Student: The target is a zinc-binding protein from the Terrabacteria group, possibly just one domain of it.

Target sequence: MDDRKVYVIPCSGIGKATASVGREATYRVVEDERPGCADTICLGLLTLGDEEAEAKLQEADVITIDGCAKDCARKNVEASGKPPTISHRVHDYLKEHRDLKPETVLDIGEGGRKLADVIAADIAEEIDELRNECGDPCAGEDE

Starting nanobody: EVQLVESGGGVVQPGGSLRLSCVASRIIVSLHNMAWYRQTPGNQRDWLATILDSGTLFYADSVKGRFTVSRDNAKNTVYLQMNSLRPEDTALYYCRDDYHLYWGQGTLVTVSS

Here is the predicted structure of the unmutated complex.
Amino acid sequence: MDDRKVYVIPCSGIGKATASVGREATYRVVEDERPGCADTICLGLLTLGDEEAEAKLQEADVITIDGCAKDCARKNVEASGKPPTISHRVHDYLKEHRDLKPETVLDIGEGGRKLADVIAADIAEEIDELRNECGDPCAGEDE
Amino acid sequence: EVQLVESGGGVVQPGGSLRLSCVASRIIVSLHNMAWYRQTPGNQRDWLATILDSGTLFYADSVKGRFTVSRDNAKNTVYLQMNSLRPEDTALYYCRDDYHLYWGQGTLVTVSS
Repeated sequence: MDDRKVYVIPCSGIGKATASVGREATYRVVEDERPGCADTICLGLLTLGDEEAEAKLQEADVITIDGCAKDCARKNVEASGKPPTISHRVHDYLKEHRDLKPETVLDIGEGGRKLADVIAADIAEEIDELRNECGDPCAGEDE
Repeated sequence: EVQLVESGGGVVQPGGSLRLSCVASRIIVSLHNMAWYRQTPGNQRDWLATILDSGTLFYADSVKGRFTVSRDNAKNTVYLQMNSLRPEDTALYYCRDDYHLYWGQGTLVTVSS
């Protein structure tokens, strides 16, 4: 209850640079912004119905990031029986940051990296809010 | 800023029923996943039920078969119909959308004889 991680799950898309932005934002949150409080799970495990992965999600808050309107990450989490706590689409961020366009799927460029930073900052704040709601802030919140 | 206002709580005997309402402003409830949670003192909020933008319904095992989530798009309102209430359903009940992390004051449900 007290040290439970918030799971951030990006879509696995390899055909769109916006999916790559979502994965970059996920790594930024898990490795840099909220290490020890946030983690991720391979979306393919949810598609396979992996029991350990599904059990982790049943007791945790989950944030999804989708790179296209097909909402694969959101829908795979829904299929596990508990919809995500919060769902993001990278395109919603592009609408608000038209100058931060990602370049390619392999190298999202300066615009893509800045867009990932914006998304990661929002998600980090969401994680703080979710943990603070129960009086159990993230370990190392000063980081 | 989005505001969600819960109402309909009260005191009810075991086996009774209540319908909770969540009136939304500055979001359209039919375009979001809308969820109900509850909280007892000293515990984390427990997820209970969600209605997806598509209308698909999900329920926690603890309430499946007893609680029904629904919405009225014309009133921009989400409902939680609670039947066969038990003393362990006593809690403060909250609604939330999938887009914002704001909690209102909630509505208190007390189930006691």

Tutor: The structures and binding effects here are all computed rather than measured, so they may be mistaken.

Student: Numbering sequentially along each chain, the binder's Phe58 in CDR2 rests against the target's Glu78, Gly81 and Pro83. Is arginine in its place tolerated without loss of affinity?

Tutor: No, predicted affinity falls, and the variant has no reliable pose. A flat ring probably covers this glycine and proline surface better than a flexible, charged chain does.

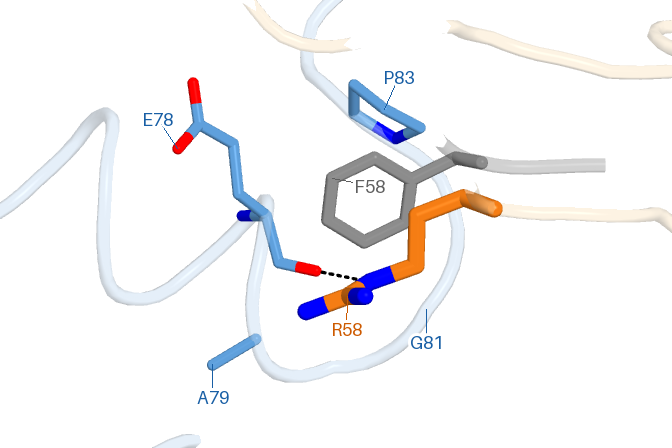
Arginine in place of Phe58 near Glu78, Gly81 and Pro83, with the old side chain gray, the new one orange and target residues blue. Dashes in these pictures mark polar contacts in a single prediction; the text counts only contacts that most of the models share.

Student: Thr50, also in CDR2, touches the target's Pro83. Would a variant with isoleucine there be preferred over the parent, the best design so far?

Tutor: No, the parent is predicted to bind far better, and the variant's placement is uncertain. Isoleucine is larger and lacks threonine's hydroxyl, so crowding or the loss of polarity could be responsible.

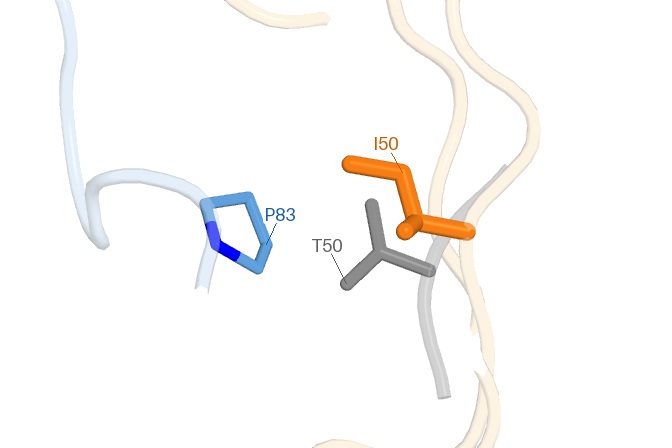
Isoleucine in place of Thr50, beside the target's Pro83.

Student: True or false: glutamate in place of Phe58, the ring against the target's Glu78, Gly81 and Pro83, makes binding less tight.

Tutor: True, and the predicted loss is large, with no dependable pose. Beyond removing the ring, this puts a negative charge near Glu78, which may be why it fares worse than arginine.

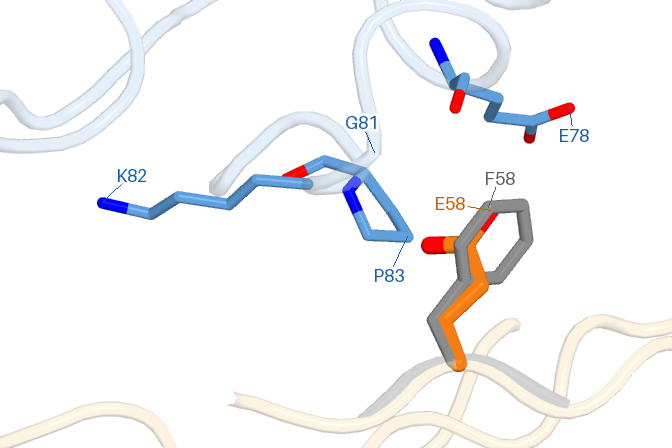
Glutamate in place of Phe58, overlaid on the parent's pose near the target's Glu78, Gly81, Lys82 and Pro83.

Student: Asn33 in CDR1 hydrogen-bonds to Glu78 on a target helix. Is glutamine tolerated there?

Tutor: No, computed affinity drops, and the complex cannot be modelled with confidence. Glutamine offers the same amide on a longer arm, so the reach of the side chain seems to matter.

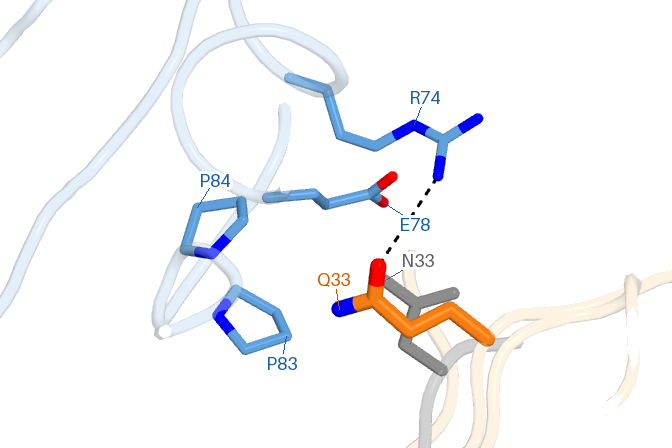
Glutamine in place of Asn33, with the target's Arg74, Glu78, Pro83 and Pro84.

Student: Asp97 in CDR3 only grazes the target's Thr85. Would threonine in its place be preferred?

Tutor: Yes, it is predicted to bind better, and this variant becomes the parent. Threonine also just brushes Thr85, so the contacts leave the gain unexplained. Shedding a charge or steadying the loop might help.

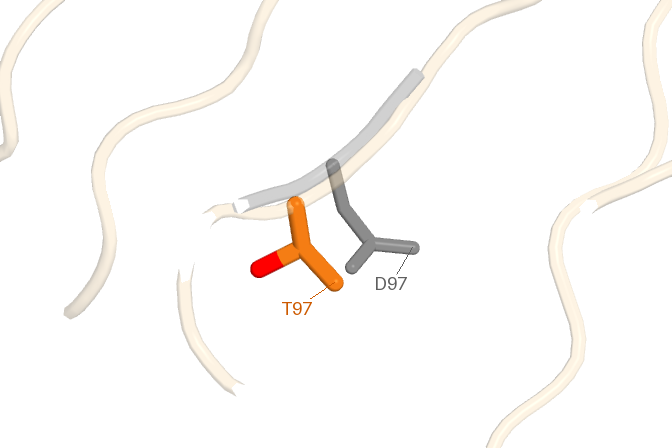
Threonine in place of Asp97, with no target residue near enough to show.

Student: Next door, Asp98 makes a backbone-to-backbone hydrogen bond with Ser87 on a target strand. True or false: tyrosine in its place binds less tightly than the parent.

Tutor: True, much less tightly by prediction, and no convincing pose emerges. Tyrosine has the same backbone atoms, but its ring may not fit where the chains come so close.

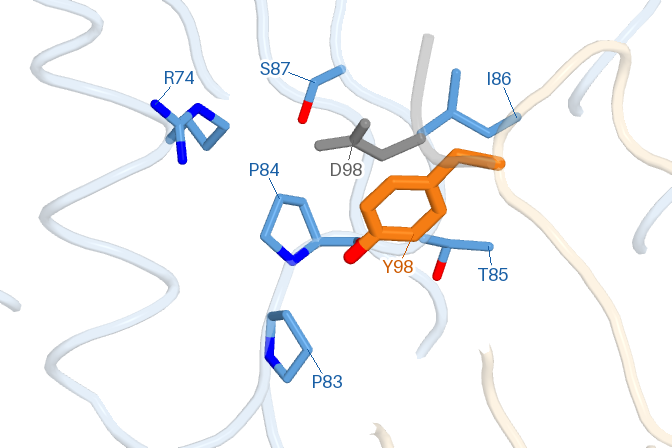
Tyrosine in place of Asp98, near the target's Arg74 and the stretch from Pro83 to Ser87.

Student: Is tyrosine tolerated in place of Asn33, the binder's hydrogen-bond partner for Glu78?

Tutor: No, modelled affinity declines. Tyrosine hydrogen-bonds to the target's Arg74 and Glu78 and lies against both, as well as Pro83, but the binder's Leu52 loses touch with Glu78. As with glutamine, extra length may disturb the fit, even though the new residue touches more of the target.

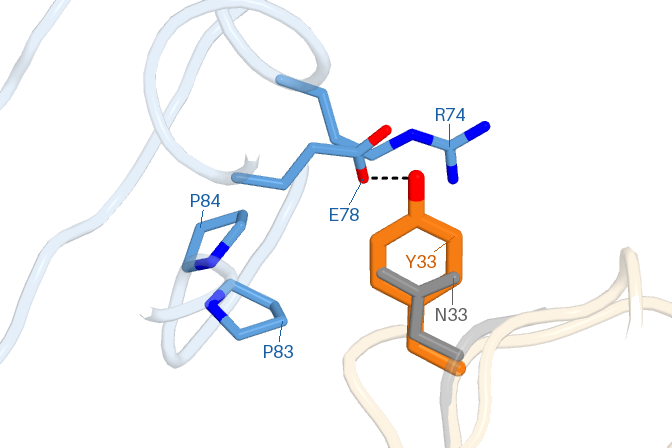
Tyrosine in place of Asn33, with the target's Arg74, Glu78, Pro83 and Pro84.

Student: In the current parent, Phe58 lies against the target's Gly81 and Pro83. Would leucine there be preferred?

Tutor: No, the parent is expected to bind better. Leucine keeps only the Pro83 contact. Elsewhere, the binder's Leu52 comes away from Pro83 and its Arg96 loses a salt bridge to the target's Glu133. Together with arginine and glutamate, this suggests the site needs the ring's breadth as well as its hydrophobicity.

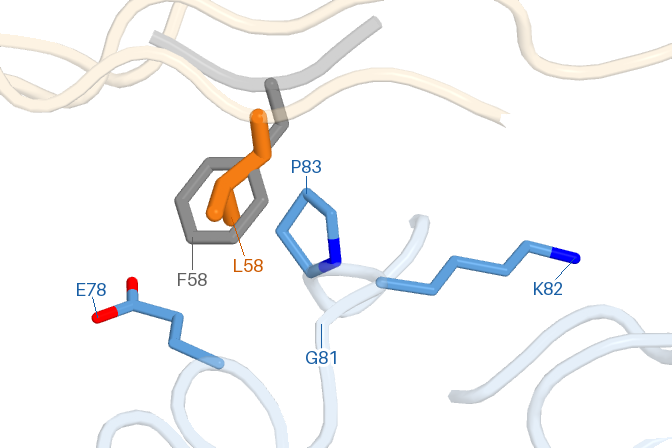
Leucine in place of Phe58, near the target's Glu78, Gly81, Lys82 and Pro83.

Student: True or false: glutamate in place of Asp98, whose backbone pairs with the target's Ser87, weakens binding.

Tutor: True, the prediction is weaker binding. Glutamate keeps the backbone bond and leans on Ser87, while the binder's Arg96 trades its Glu133 salt bridge for a hydrogen bond to the backbone of the target's Thr85. The charge is unchanged, so the added length probably shifts the loop unfavorably.

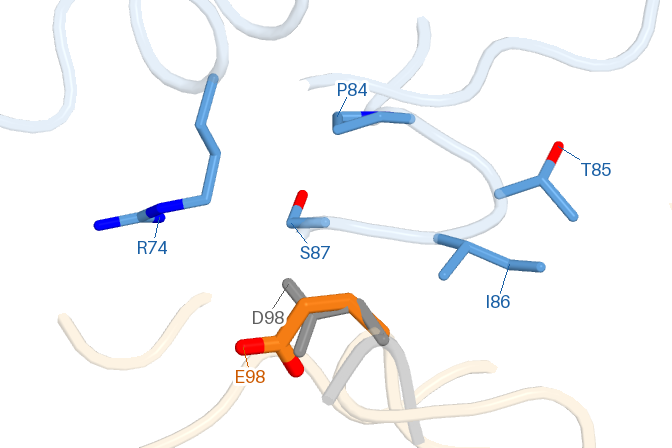
Glutamate in place of Asp98, with the target's Arg74 and Pro84 through Ser87.

Student: Is threonine tolerated in place of that same Asp98, beside Ser87?

Tutor: No, predicted affinity falls sharply, and the binding mode is unclear. Threonine is small, so bulk alone cannot explain this position. Since glutamate costs less than tyrosine or threonine, the negative charge probably matters.

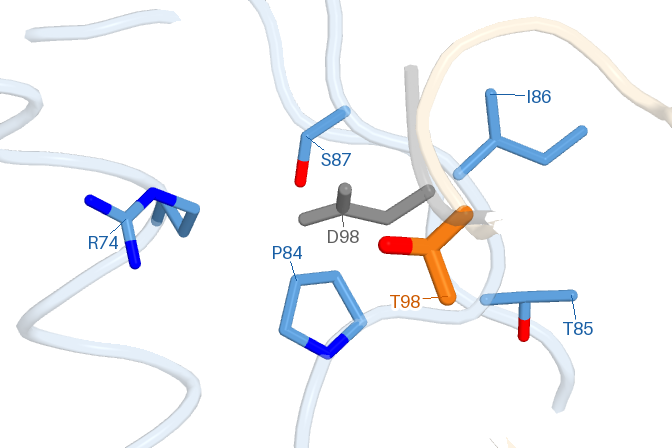
Threonine in place of Asp98, with the target's Arg74 and Pro84 through Ser87.

Student: Leu52 in CDR2 sits against the target's Glu78 and Pro83. Would isoleucine be preferred?

Tutor: Yes, it is modelled as the better binder and becomes the parent, keeping Thr97. It touches the same target residues, so the contacts offer no explanation. Branching nearer the backbone may give a snugger fit at the same size.

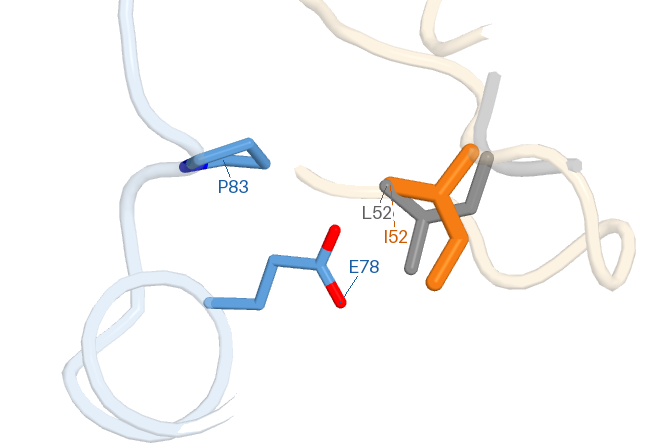
Isoleucine in place of Leu52, beside the target's Glu78 and Pro83.

Student: Arg96 in CDR3 forms a salt bridge with the target's Glu133. True or false: glycine in its place binds less tightly.

Tutor: False, it is predicted to bind more tightly, and Gly96 joins Ile52 and Thr97 in the parent. Glycine makes no lasting contact with the target, so any benefit is presumably indirect. Removing the long side chain may let CDR3 settle against the target strand, where the binder's Asp98 now packs on Ser87 and gains another hydrogen bond to it.

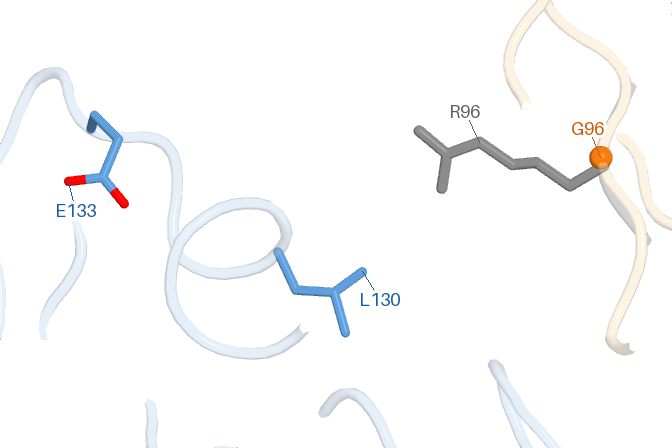
Glycine in place of Arg96, with the target's Leu130 and Glu133.

Student: Leu31 in CDR1 has no persistent contact with the target. Is glutamate tolerated there?

Tutor: Yes, with predicted affinity about unchanged, so the parent stays. Glutamate also stays clear of the target, which probably explains the tolerance. The binder's Asp98 loses its packing and extra hydrogen bond with Ser87, at no evident net cost.

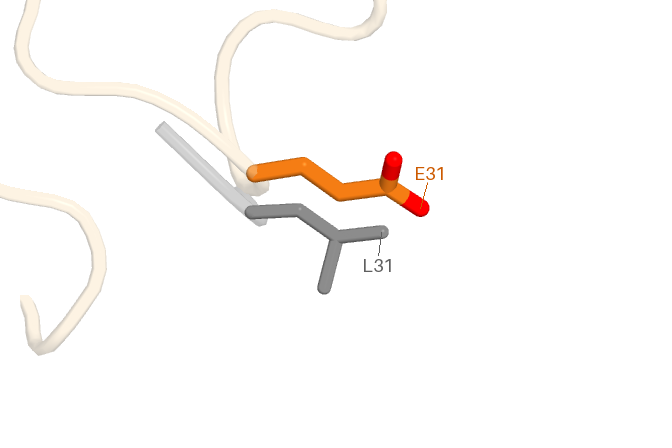
Glutamate in place of Leu31, with no target residue close enough to draw.

Student: Asp53 in CDR2 makes a salt bridge with the target's Arg74. Would glycine in its place be preferred?

Tutor: No, the parent is computed to bind far better. Glycine has no stable contact with the target, and the binder's Asp98 loses its extra bond to Ser87. That bond also goes in the Leu31 variant without harm, so the missing salt bridge is the likelier cause, perhaps along with a looser CDR2.

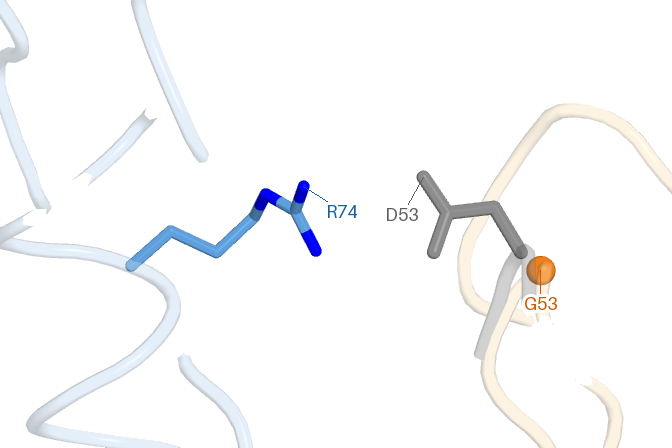
Glycine in place of Asp53, with the target's Arg74.

Student: Tyr99 in CDR3 lightly brushes the target's Ile86, Ser87 and Asp92. True or false: glutamate there binds less tightly.

Tutor: True, according to the prediction. Glutamate still skims Ile86 and Ser87 but not Asp92, and the binder's Asp98 again loses its extra bond to Ser87. Repulsion from Asp92 is plausible, though such faint contacts cannot settle the cause.

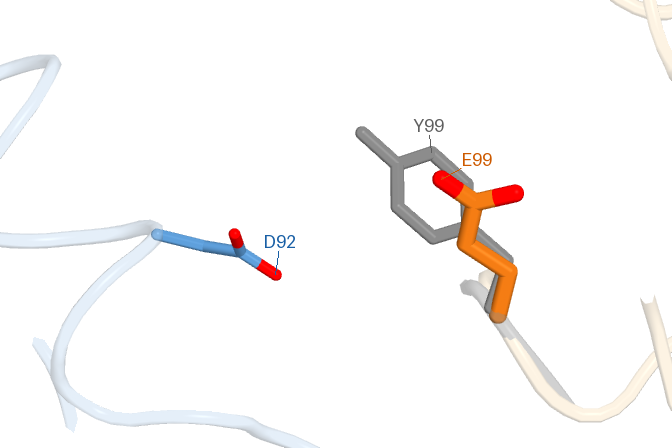
Glutamate in place of Tyr99, near the target's Asp92.

Student: Is tyrosine tolerated in place of Ile52, which rests on the target's Glu78 and Pro83?

Tutor: No, much of the predicted affinity is lost, and no trustworthy pose is found. This spot accommodates leucine and, better still, isoleucine, so a long aromatic side chain probably overfills it.

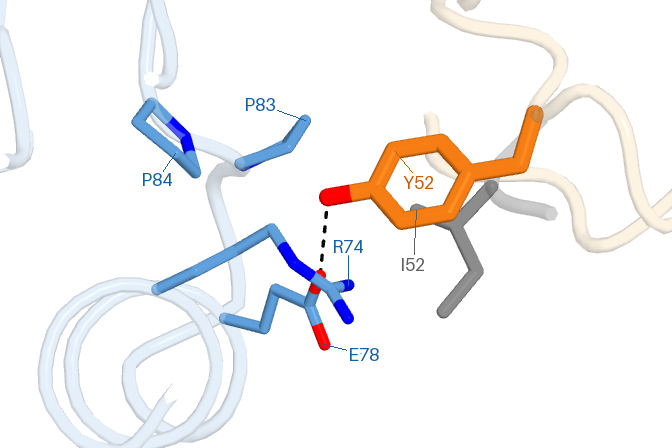
Tyrosine in place of Ile52, with the target's Arg74, Glu78, Pro83 and Pro84.

Student: Would aspartate be preferred in place of Asn33, which still hydrogen-bonds to the target's Glu78?

Tutor: No, predictions strongly favor the parent, and the variant's position on the target is unresolved. Aspartate is about the same size, but replaces a hydrogen-bond donor with a negative charge facing another. That probably costs more than the extra length of glutamine or tyrosine.

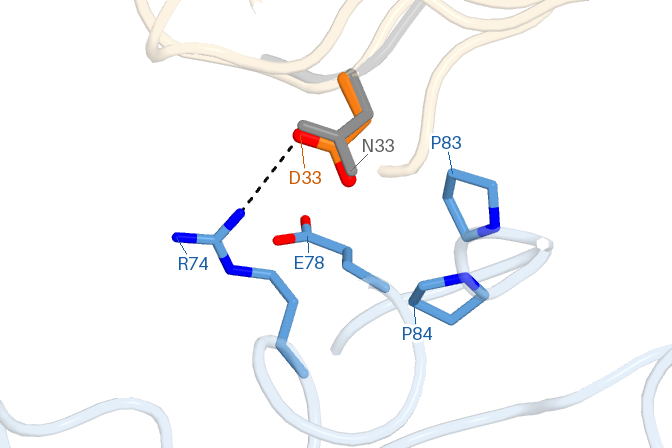
Aspartate in place of Asn33, with the target's Arg74, Glu78, Pro83 and Pro84.

Student: Asp98 now nestles against the target's Ile86 and Ser87, with both the backbone bond and the extra hydrogen bond to Ser87. True or false: histidine in its place binds less tightly.

Tutor: True, the predicted drop is large, and the pose is in doubt. Like tyrosine and threonine, histidine lacks the negative charge. With glutamate also falling short, the position seems to need both aspartate's charge and its short reach.

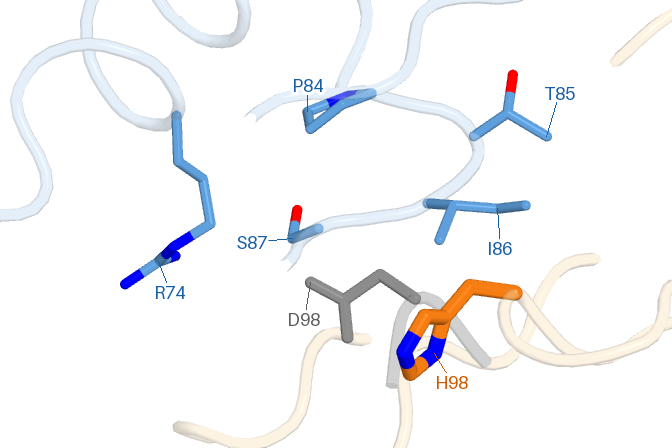
Histidine in place of Asp98, with the target's Arg74 and Pro84 through Ser87.

Student: Which design comes out best overall?

Tutor: The one with isoleucine in place of Leu52, glycine in place of Arg96 and threonine in place of Asp97. It is predicted to bind far better than the starting nanobody, with a confidently modelled interface.

Final sequence: EVQLVESGGGVVQPGGSLRLSCVASRIIVSLHNMAWYRQTPGNQRDWLATIIDSGTLFYADSVKGRFTVSRDNAKNTVYLQMNSLRPEDTALYYCGTDYHLYWGQGTLVTVSS

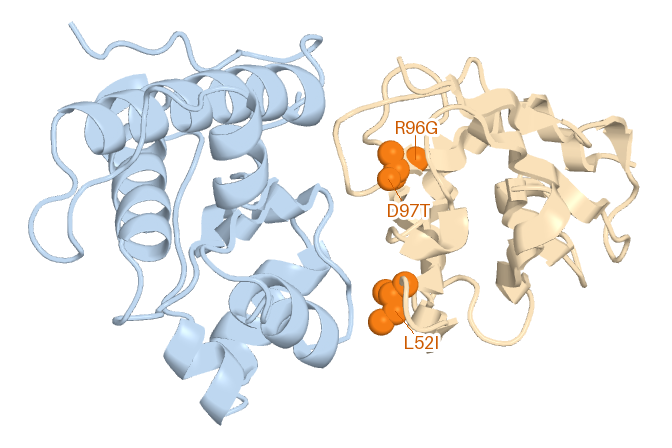
The final complex, with the target pale blue, the binder pale orange and side chains that differ from the start as orange spheres.

Student: So what does this target want from a binder?

Tutor: Around the target's Glu78, Gly81 and Pro83, the predictions favor a close fit: a short, neutral hydrogen-bond donor at Asn33, a small side chain at Thr50, compact hydrophobic packing at Ile52 and a flat ring at Phe58. They also favor Asp53 facing the target's Arg74, and Asp98 along its strand at Ser87, next to the small, uncharged Gly96 and Thr97. Tyrosine is preferred over glutamate at binder position 99, while position 31 accepts either leucine or glutamate.

The final model also has the binder's Leu101 against the target's Ile86, Glu126, Glu129 and Leu130. From the framework, Gln44 meets the target's Met1 and Arg4, Arg45 pairs with Asp61, and Trp47 rests on Lys82, though no variant tests these binder positions.

The predictions argue against negative charge at binder positions 33 and 58 near Glu78, extra bulk at 33, 50 and 52, and giving up Asp53 or Asp98. Salt bridges need judging individually: removing the one to Arg74 comes with much weaker predicted binding, while the favored design does without the one to Glu133.